The surface covered by the starting nanobody centred on a helix and the loop after it, where exposed valine, leucine and proline side chains lay among polar and charged ones. It belonged to a nuclear transport factor 2 family protein from Mycobacterium avium complex. All structures and outcomes described here were computed, and none was checked by experiment.

Target sequence: MNRDLVLSALKRHRELFNAGDRDRWLANLADEPVLEEPVGSAVRRGWEHFAQIFDVVHLTPGLRLPEPDIVVVSGREAAISFKAPAGTDRLTDVVEIFTVGDDGRIAGVRTFIDPEALPT

Starting nanobody, numbered sequentially rather than by an antibody scheme: QVQLQESGGGLVQAGGSLRLSCAASGSISRFDILGWYRQAPGKEREQVAGIDRDGNTEYADSVKGRFTISRDNDTVYLQMNSLKPEDTAVYYCAAVEFLDGNRFEFPLYWGQGTQVTVSS

A model of the two together, with the target as the first chain:
Amino acid sequence: MNRDLVLSALKRHRELFNAGDRDRWLANLADEPVLEEPVGSAVRRGWEHFAQIFDVVHLTPGLRLPEPDIVVVSGREAAISFKAPAGTDRLTDVVEIFTVGDDGRIAGVRTFIDPEALPT
Amino acid sequence: QVQLQESGGGLVQAGGSLRLSCAASGSISRFDILGWYRQAPGKEREQVAGIDRDGNTEYADSVKGRFTISRDNDTVYLQMNSLKPEDTAVYYCAAVEFLDGNRFEFPLYWGQGTQVTVSS
């Protein structure tokens, strides 16, 4: 039950993002979703921070959410891993922890990415 | 304070062309990504085109082959050819600055918008 709820939420999140479906992507978020990106930085509350990420990424040439390499579900949370661009010809590992609410909407995202791996 | 100003909007018959321009209150050289969004009545904003510092571009599928984003030292442009009534919208210039001291802060700046109306 929780596993299917969480996996469905992750699938909708990635697919709607990559399709550029802003309205439905935002509708898949809880009312006050929490963002910590990267982990250790300021925690931001509210859908507007997610909308800003959506808008920035979709202006950025060639940037999309890849299929995760690893997905581990525990309760209403999931850890995923994927590789993201870190400069011209480099990839870096990213781990994200998703929290999914009772209604199947994304309630939180915490992103582990080494700031030393990213270009300026 | 960053201010973006669009120009070049107007009324045009289907099949026609318009060129939008966007200037910043400083130099656009400070921005890492420049682009255009549009918003039709009753719809959310949608990405139209983006360009990075290296000249790489990204386009929405609906405008590929018809629209061209470009830039010079002072201005970002959107050349819109083969216009359709579906292109009717307010067009917004957008700019992204990656802050050096925090590689995860992405201020996104918007212009005031310029109306484009394509009559059949």
């Amino acid at each position: 039950m929780n596993r299917d709820l969480v996996l469905s939420a992750l699938k909708r999140h990635r697919e709607l993002f990559n399709a550029g479906d802003r309205d439905r992507w935002l509708a898949n978020l809880a009312d006050e979703p929490v963002l910590e990106e990267p982990v250790g930085s300021a925690v931001r509350r509210g859908w507007e921070h997610f909308a800003q990420i959506f808008d920035v990424v979709h202006l950025t040439p060639g940037l999309r959410l890849p299929e995760p390499d690893i997905v581990v579900v525990s309760g209403r949370e999931a850890a995923i891993s994927f590789k993201a661009p870190a400069g011209t010809d480099r990839l870096t590992d990213v781990v994200e922890i998703f929290t999914v609410g009772d209604d199947g909407r994304i309630a939180g995202v915490r992103t582990f990415i080494d700031p030393e791996a990213l270009p300026t | 304070q960053v201010q973006l100003q669009e120009s070049g909007g107007g009324l045009v018959q289907a099949g026609g062309s318009l060129r939008l321009s966007c200037a910043a209150s400083g130099s656009i050289s400070r921005f890492d990504i420049l682009g255009w969004y549009r918003q039709a009545p009753g719809k959310e904003r949608e990405q139209v085109a983006g360009i990075d510092r290296d000249g790489n571009t990204e386009y929405a599928d609906s405008v590929k082959g018809r629209f061209t984003i470009s830039r010079d030292n002072d201005t970002v442009y959107l050349q819109m050819n083969s216009l359709k009534p579906e292109d009717t919208a307010v067009y917004y210039c957008a700019a992204v600055e990656f802050l050096d001291g925090n590689r995860f802060e992405f201020p996104l700046y918007w212009g005031q918008g310029t109306q484009v109306t394509v009559s059949s």

On the target helix, Val56 met the binder's Val96, Phe106 and Leu108 from CDR3, while Leu59 met Ile33 from CDR1 and Tyr37 from the framework. The CDR2 residues Asp52, Asn56 and Glu58 gathered around target Pro61, and binder Phe104 reached a separate patch formed by Glu37, Pro38, Ile113 and Leu118. Salt bridges joined binder Glu44 to target Arg22 and binder Glu58 to target Arg64. Each mutant was made from, and compared with, the current lead, which at first was this starting design.

Following R103F+F104W+F106W, the binder was predicted to hold the target about as tightly as the current lead. Of these CDR3 residues, Arg103 had lacked a steady partner, Phe104 had occupied the patch around target Ile113, and Phe106 had rested on target Val56. The mutant could not be placed reliably, so what the new rings touched was unknown. The edits were not kept.

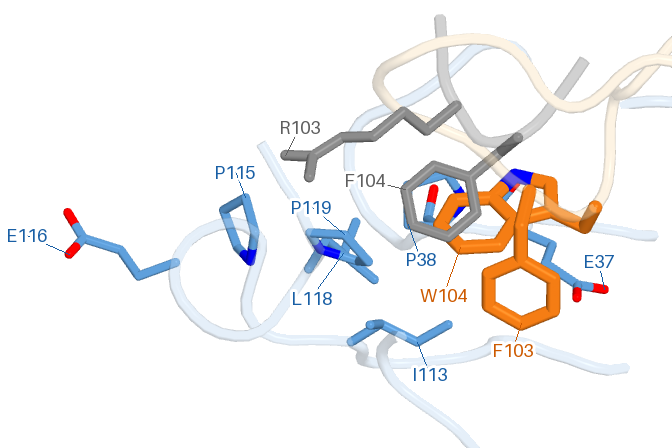
F104W and R103F are shown near target Glu37, Ile113 and Leu118, with old side chains in gray, new ones in orange and target residues in blue. The close-ups each come from a single predicted structure, whose polar contacts are dashed; a bond that most other predictions lack is treated as absent in the text.

According to the model, D100N left binding essentially unaffected. Asp100 in CDR3 had made no lasting contact with the target, which may be why removing its charge mattered little, although the mutant's pose was uncertain. The starting design remained the current lead.

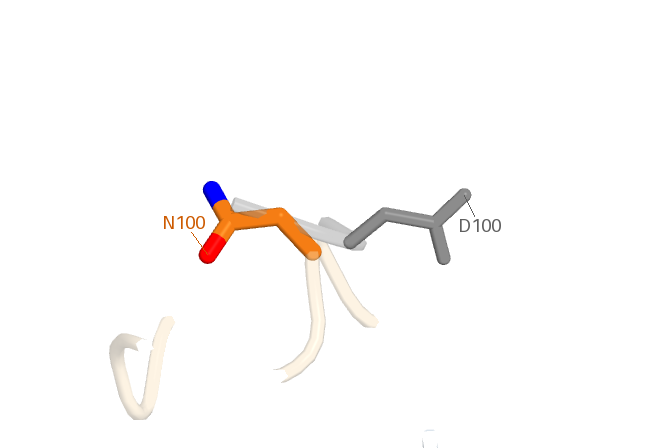
D100N is shown, with no target residue near enough to be drawn.

For D100N+F106W, the call was that predicted binding went up. Binder Asn100 still had no steady partner, and Trp106 did what the phenylalanine had done, lying on target Val56 and hydrogen bonding through its backbone to target Gln52. Since D100N alone had changed little, the gain pointed to the tryptophan, at least alongside Asn100. Its larger ring may have covered the helix more fully, though no new contact showed this. Both edits were carried forward.

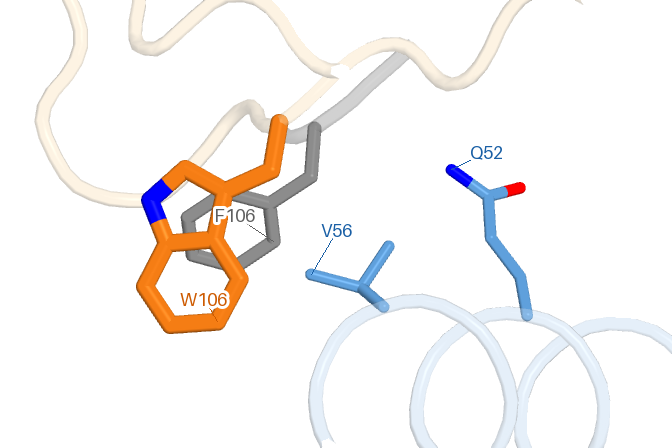
F106W is shown beside target Gln52 and Val56.

With A94Y+V96M+R103I, binding was expected to fall far below that of the current lead. In CDR3, Ala94 had grazed target Leu59, Val96 had sat against target Val56, and Arg103 had by now settled on target Leu118. No dependable pose emerged. Larger side chains at 94 and 96 may have crowded the helix, but the effects could not be separated, and the set was dropped.

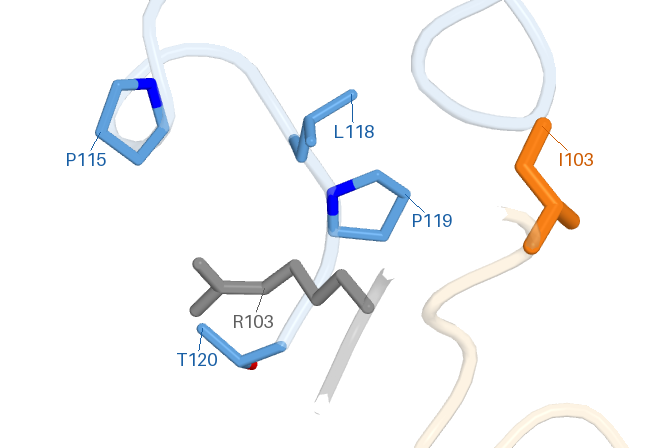
R103I is shown near target Leu118, Pro119 and Thr120, with the mutant laid onto the earlier design's pose.

After N56D+R103F+E105R, the binder was predicted to bind far less tightly. Asn56 in CDR2 had leaned on target Pro61, while in CDR3 Arg103 had touched target Leu118 and Glu105 had no regular contact. Every edit altered a charge, and an aspartate beside a nonpolar proline could have been costly to desolvate. Without a trustworthy pose the cause stayed open, and the current lead was retained.

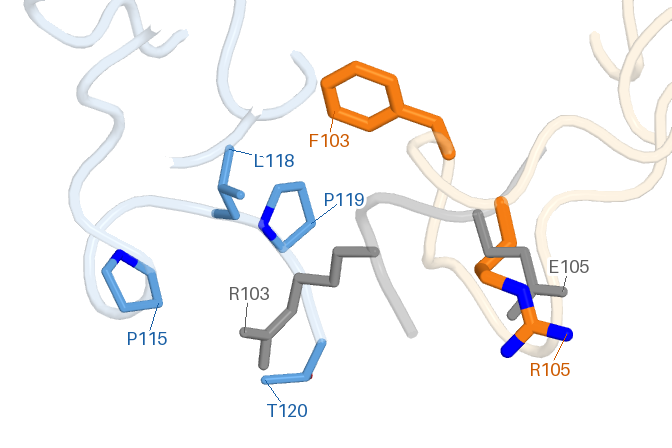
R103F and E105R are shown with target Pro115, Leu118 and Pro119, the mutant being overlaid on the earlier design's pose.

The model indicated that G35N+A94D sharply decreased binding. Gly35 in CDR1 and Ala94 at the base of CDR3 had each only brushed target Leu59, and the mutant had no well-defined placement. Larger polar groups there would probably lose water without finding a hydrogen bond partner on the leucine side chain, and they might also disturb the nanobody's own fold. Neither edit was kept.

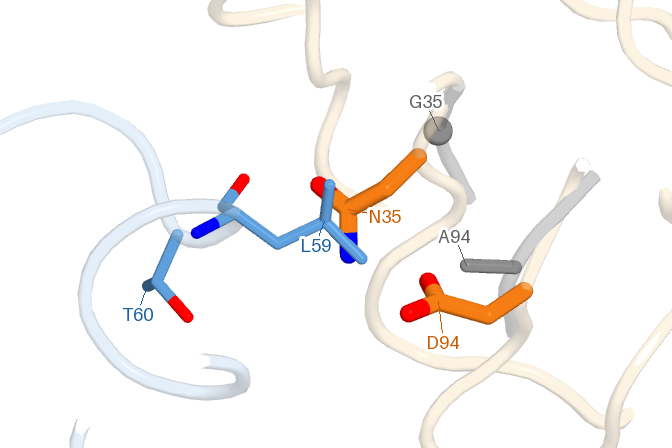
G35N and A94D are shown near target Leu59 and Thr60, with the mutant laid onto the earlier design's pose.

The computed call for R103P+L108R was that binding went down steeply. Binder Arg103 had lain against target Leu118, and binder Leu108 against target Val56. The new contacts could not be established. Arginine at 108 would bring a charge to a hydrophobic contact, and proline at 103 would restrict the CDR3 backbone, so either could have been responsible. The pair was discarded.

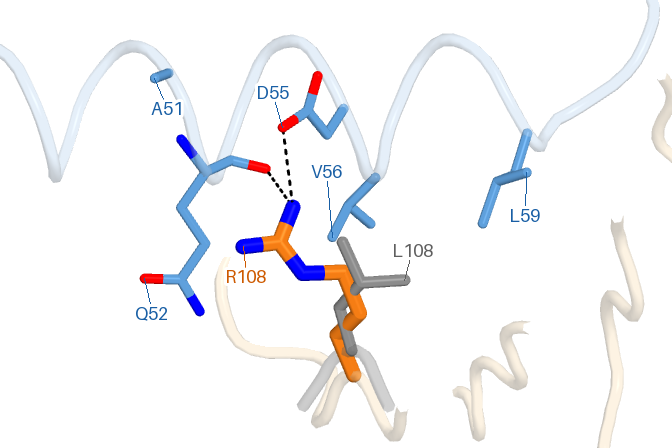
L108R is shown beside target Gln52, Asp55, Val56 and Leu59.

Once R103H was made, binding was expected to stay roughly level with the current lead. The binder's arginine had touched target Leu118, whereas the histidine found no steady partner. That this loss cost so little suggested the arginine's contact had been worth little. The edit was not adopted.

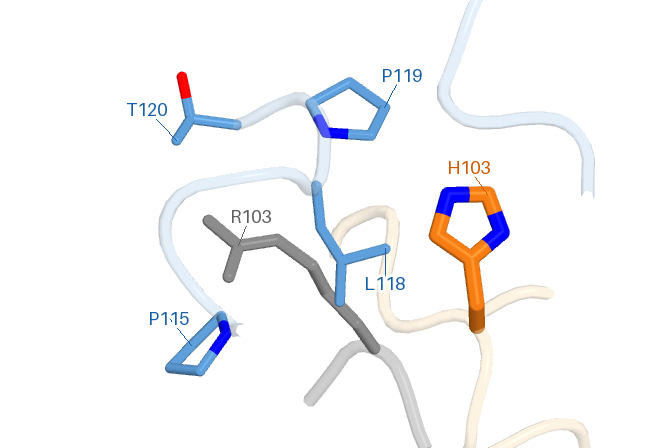
R103H is shown with target Pro115, Leu118, Pro119 and Thr120.

Following R103F alone, the binder was predicted to bind more tightly. The phenylalanine only skimmed target Leu118, where the arginine had made fuller contact, so the contacts did not explain the gain. A nonpolar ring may simply have suited this largely hydrophobic region better than arginine or histidine. The result also suggested that the earlier loss with N56D+R103F+E105R came from the other edits or from the combination. R103F joined the current lead.

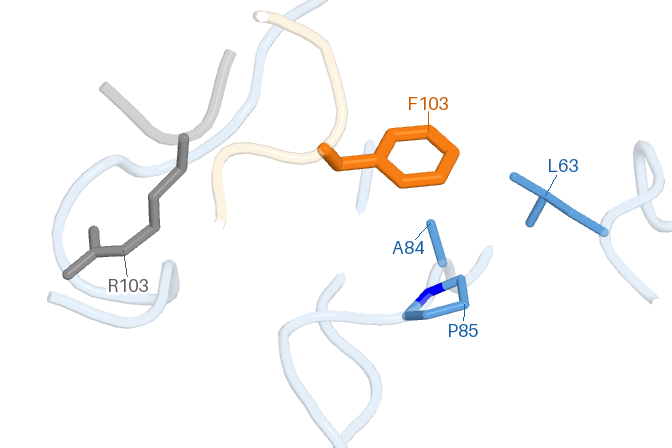
R103F is shown near target Leu63, Ala84 and Pro85, with the old binder laid onto the new pose.

According to the structural model, A94V decreased binding. The valine pressed on target Leu59, which the alanine had scarcely reached, but framework Gln47 lost its contact with the neighbouring target His58. The branched side chain may have nudged the helix out of its seat, gaining local packing at the expense of the wider fit. Ala94 stayed, and every mutant that enlarged it had fared worse.

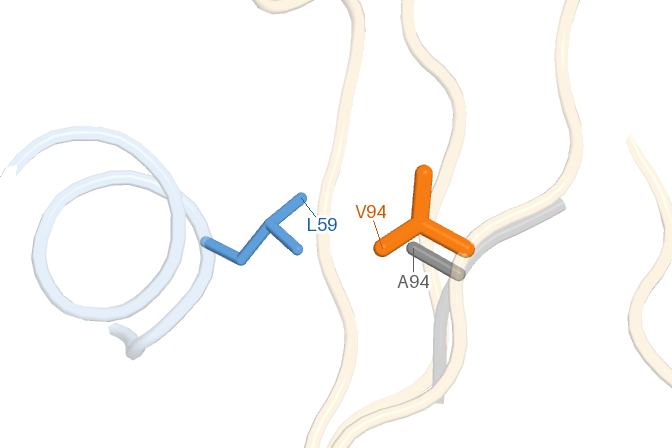
A94V is shown beside target Leu59.

For D52I+N100I+E105P, the call was a large drop in predicted binding. In CDR2, Asp52 had rested on target Pro61, while Ile52 hardly reached target Thr60. In CDR3, Ile100 traded a faint touch on target Thr120 for packing against Leu118, and Pro105 met target Ile53 and Val57, where the glutamate had had no steady partner.

The whole binder also shifted. Its Tyr37 gained a hydrogen bond to the backbone of target Val56, and its Phe98 and Phe103 reached target Pro119 and Leu65, respectively. However, binder Gln47 left His58, binder Asn56 left Pro61, and binder Glu58 lost its hydrogen bond to the Gly62 backbone. The new contacts apparently did not repay the loosened hold around the target's Pro61 loop, and the mutant was set aside.

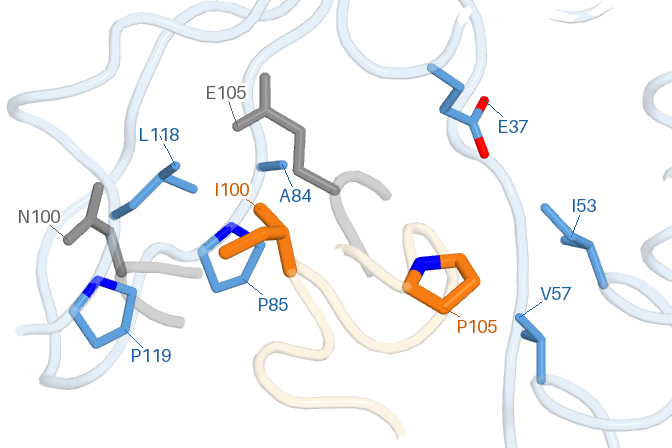
N100I and E105P are shown with target Ile53, Val57 and Leu118, the old binder being overlaid on the new pose.

With I33R+G35L+G50E, binding was expected to decrease greatly relative to the current lead. Ile33 in CDR1 had covered target Leu59 and Thr60. Binder Gly35 and Gly50 had lightly touched that same leucine, with Gly50, in CDR2, also close to target Pro61. The model gave no reliable pose, but bulk and charge probably fitted poorly where the binder had offered a hydrophobic side chain and room. None of these edits was carried forward.

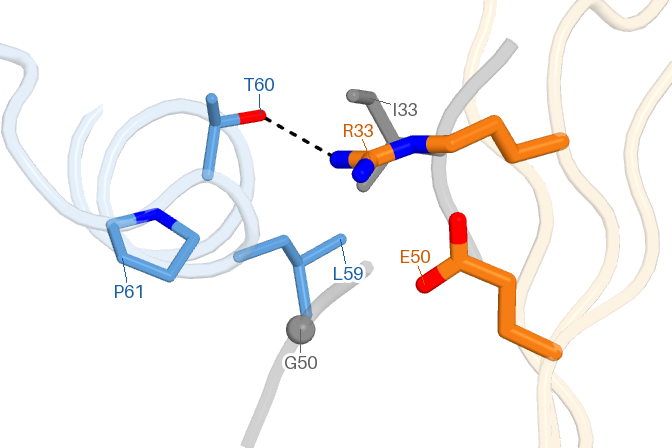
I33R and G50E are shown near target Leu59, Thr60 and Pro61.

After E58D+F104W+P107T, the binder was predicted to bind far more tightly. In CDR2, the shorter Asp58 kept the contact with target Pro61 and the salt bridge to Arg64, but gave up the hydrogen bond to Gly62. In CDR3, Trp104 retained the phenylalanine's contacts with target Glu37 and Ile113, reached target Val94, and hydrogen bonded to the backbone of target Pro85. Binder position 107 had no steady contact before or after.

Next door, binder Phe103 now lay on target Pro85 and Ala86 and formed a backbone-to-backbone hydrogen bond with Ala86. Tryptophan has a larger surface than phenylalanine and a ring NH that can donate a hydrogen bond, so it plausibly helped anchor CDR3 against this loop. No mutant isolated it, however, and F104W had brought no gain in the first combination. All three edits entered the current lead.

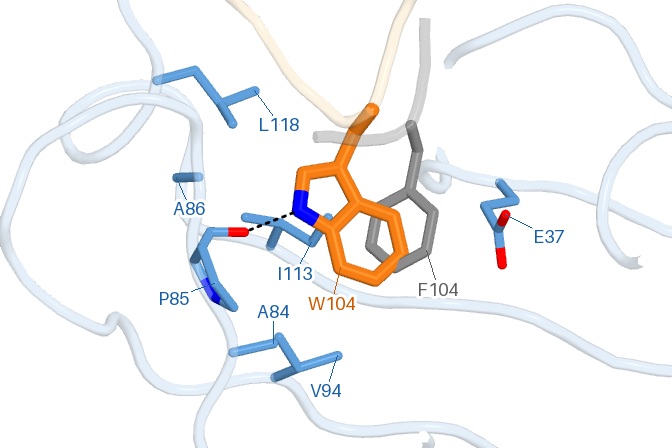
F104W is shown among target Glu37, Pro85, Ala86, Val94 and Ile113.

In the structural model, E97D left binding about unchanged. Neither glutamate nor aspartate at this CDR3 position engaged the target steadily, so shortening the side chain while keeping its charge presumably had little to disturb. Glu97 was retained.

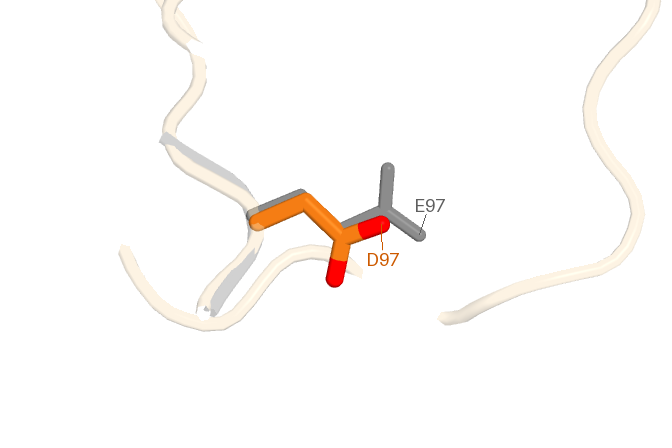
E97D is shown, with no target residue within drawing range.

The call for L99I was that predicted binding stayed about flat. Neither isomer at this CDR3 position had a persistent target contact. Binder Trp104 picked up a contact with target Ala86, but this brought no clear benefit, and the edit was not kept.

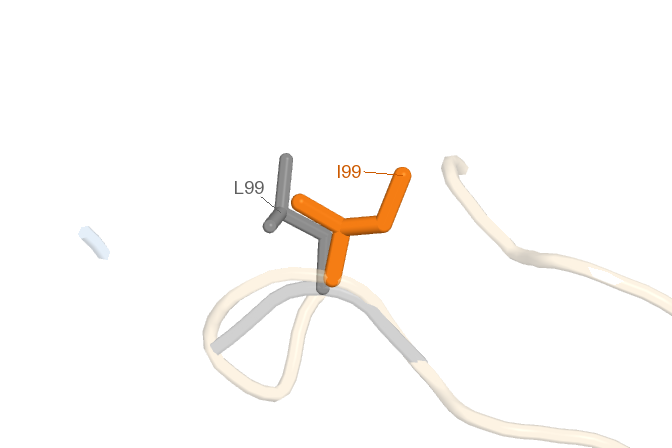
L99I is shown without target residues, none being close enough to draw.

Once T57P+F103L+L108V was introduced, binding was expected to decrease relative to the current lead. Pro57 in CDR2 grazed target Pro61 just as the threonine had. Leu103 preserved the phenylalanine's contacts with target Pro85, Ala86 and Gly87, including the backbone hydrogen bond. The shorter Val108 held on to target Val56 but lost Gln52, and binder Arg45 came close to the like-charged target Arg22. Thinner packing, charge repulsion or backbone strain from the proline could each have contributed. The current lead was unchanged.

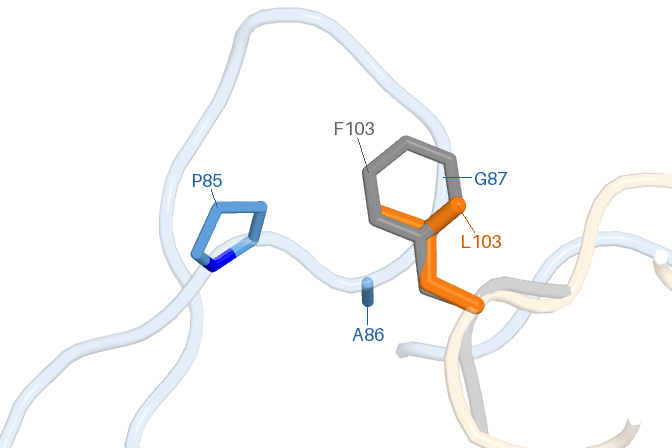
F103L is shown beside target Pro85, Ala86 and Gly87.

Following I33V+L34F+N100I, the binder was predicted to bind less tightly. In CDR1, Val33 still met target Leu59 and Thr60 but no longer reached Pro61, as the isoleucine had in the current lead. Binder position 34 remained at the fringe of target Leu59, and position 100 remained on target Thr120. The lost reach at 33 was a plausible cause, though a bulkier residue at 34 could also have altered the nanobody's core. These edits were dropped.

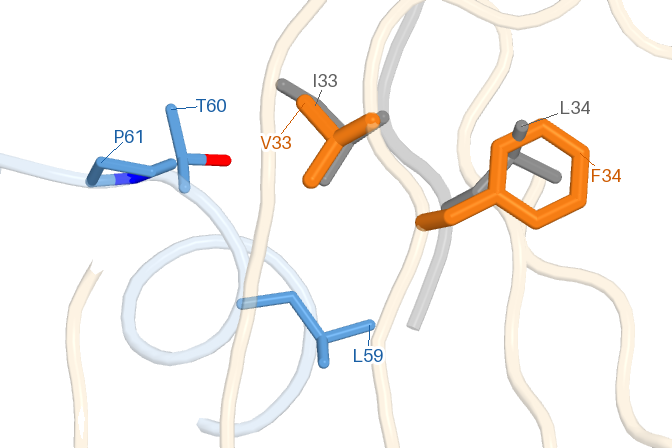
I33V and L34F are shown near target Leu59, Thr60 and Pro61.

The best design overall carried E58D+D100N+R103F+F104W+F106W+P107T. It was predicted to bind far better than the start, and its interface was modelled with confidence.

Final sequence: QVQLQESGGGLVQAGGSLRLSCAASGSISRFDILGWYRQAPGKEREQVAGIDRDGNTDYADSVKGRFTISRDNDTVYLQMNSLKPEDTAVYYCAAVEFLNGNFWEWTLYWGQGTQVTVSS

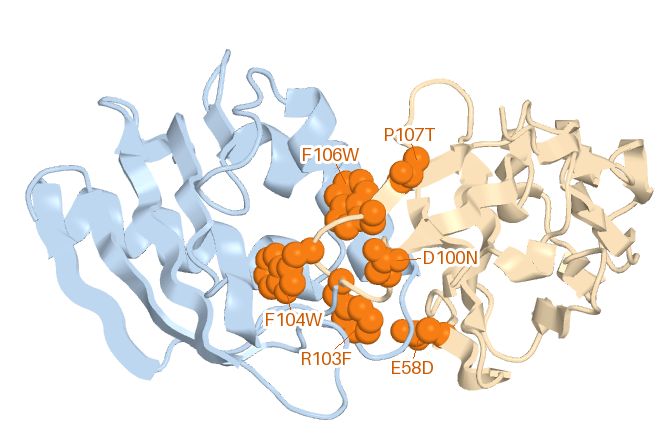
The whole final complex is shown with the target in pale blue, the binder in pale orange and the side chains that differ from the start as orange spheres.

Taken together, the predictions favored large aromatic side chains in CDR3. Trp106 spread over His49, Gln52, Ile53 and Val56 of the target helix, supported by the binder's aliphatic Val96 and Leu108. Phe103 and Trp104 combined packing with hydrogen bonds to the backbone of the target's Pro85 loop. Around target Leu59 and Pro61, the favored binder kept the full reach of Ile33, the ring of Tyr37, and the contacts of Gln47 with target His58 and of Asp52 with the proline. Acidic side chains at binder positions 44 and 58 paired with target Arg22 and Arg64.

The predictions also favored leaving room for target Leu59, with binder Gly35, Gly50 and Ala94 kept small. Mutants that added bulk or charge there, charged or shortened Leu108, or loosened the hold on target Pro61 all fared worse. Apart from A94V, those warnings came from combined edits, so they applied more securely to regions of the interface than to any single substitution.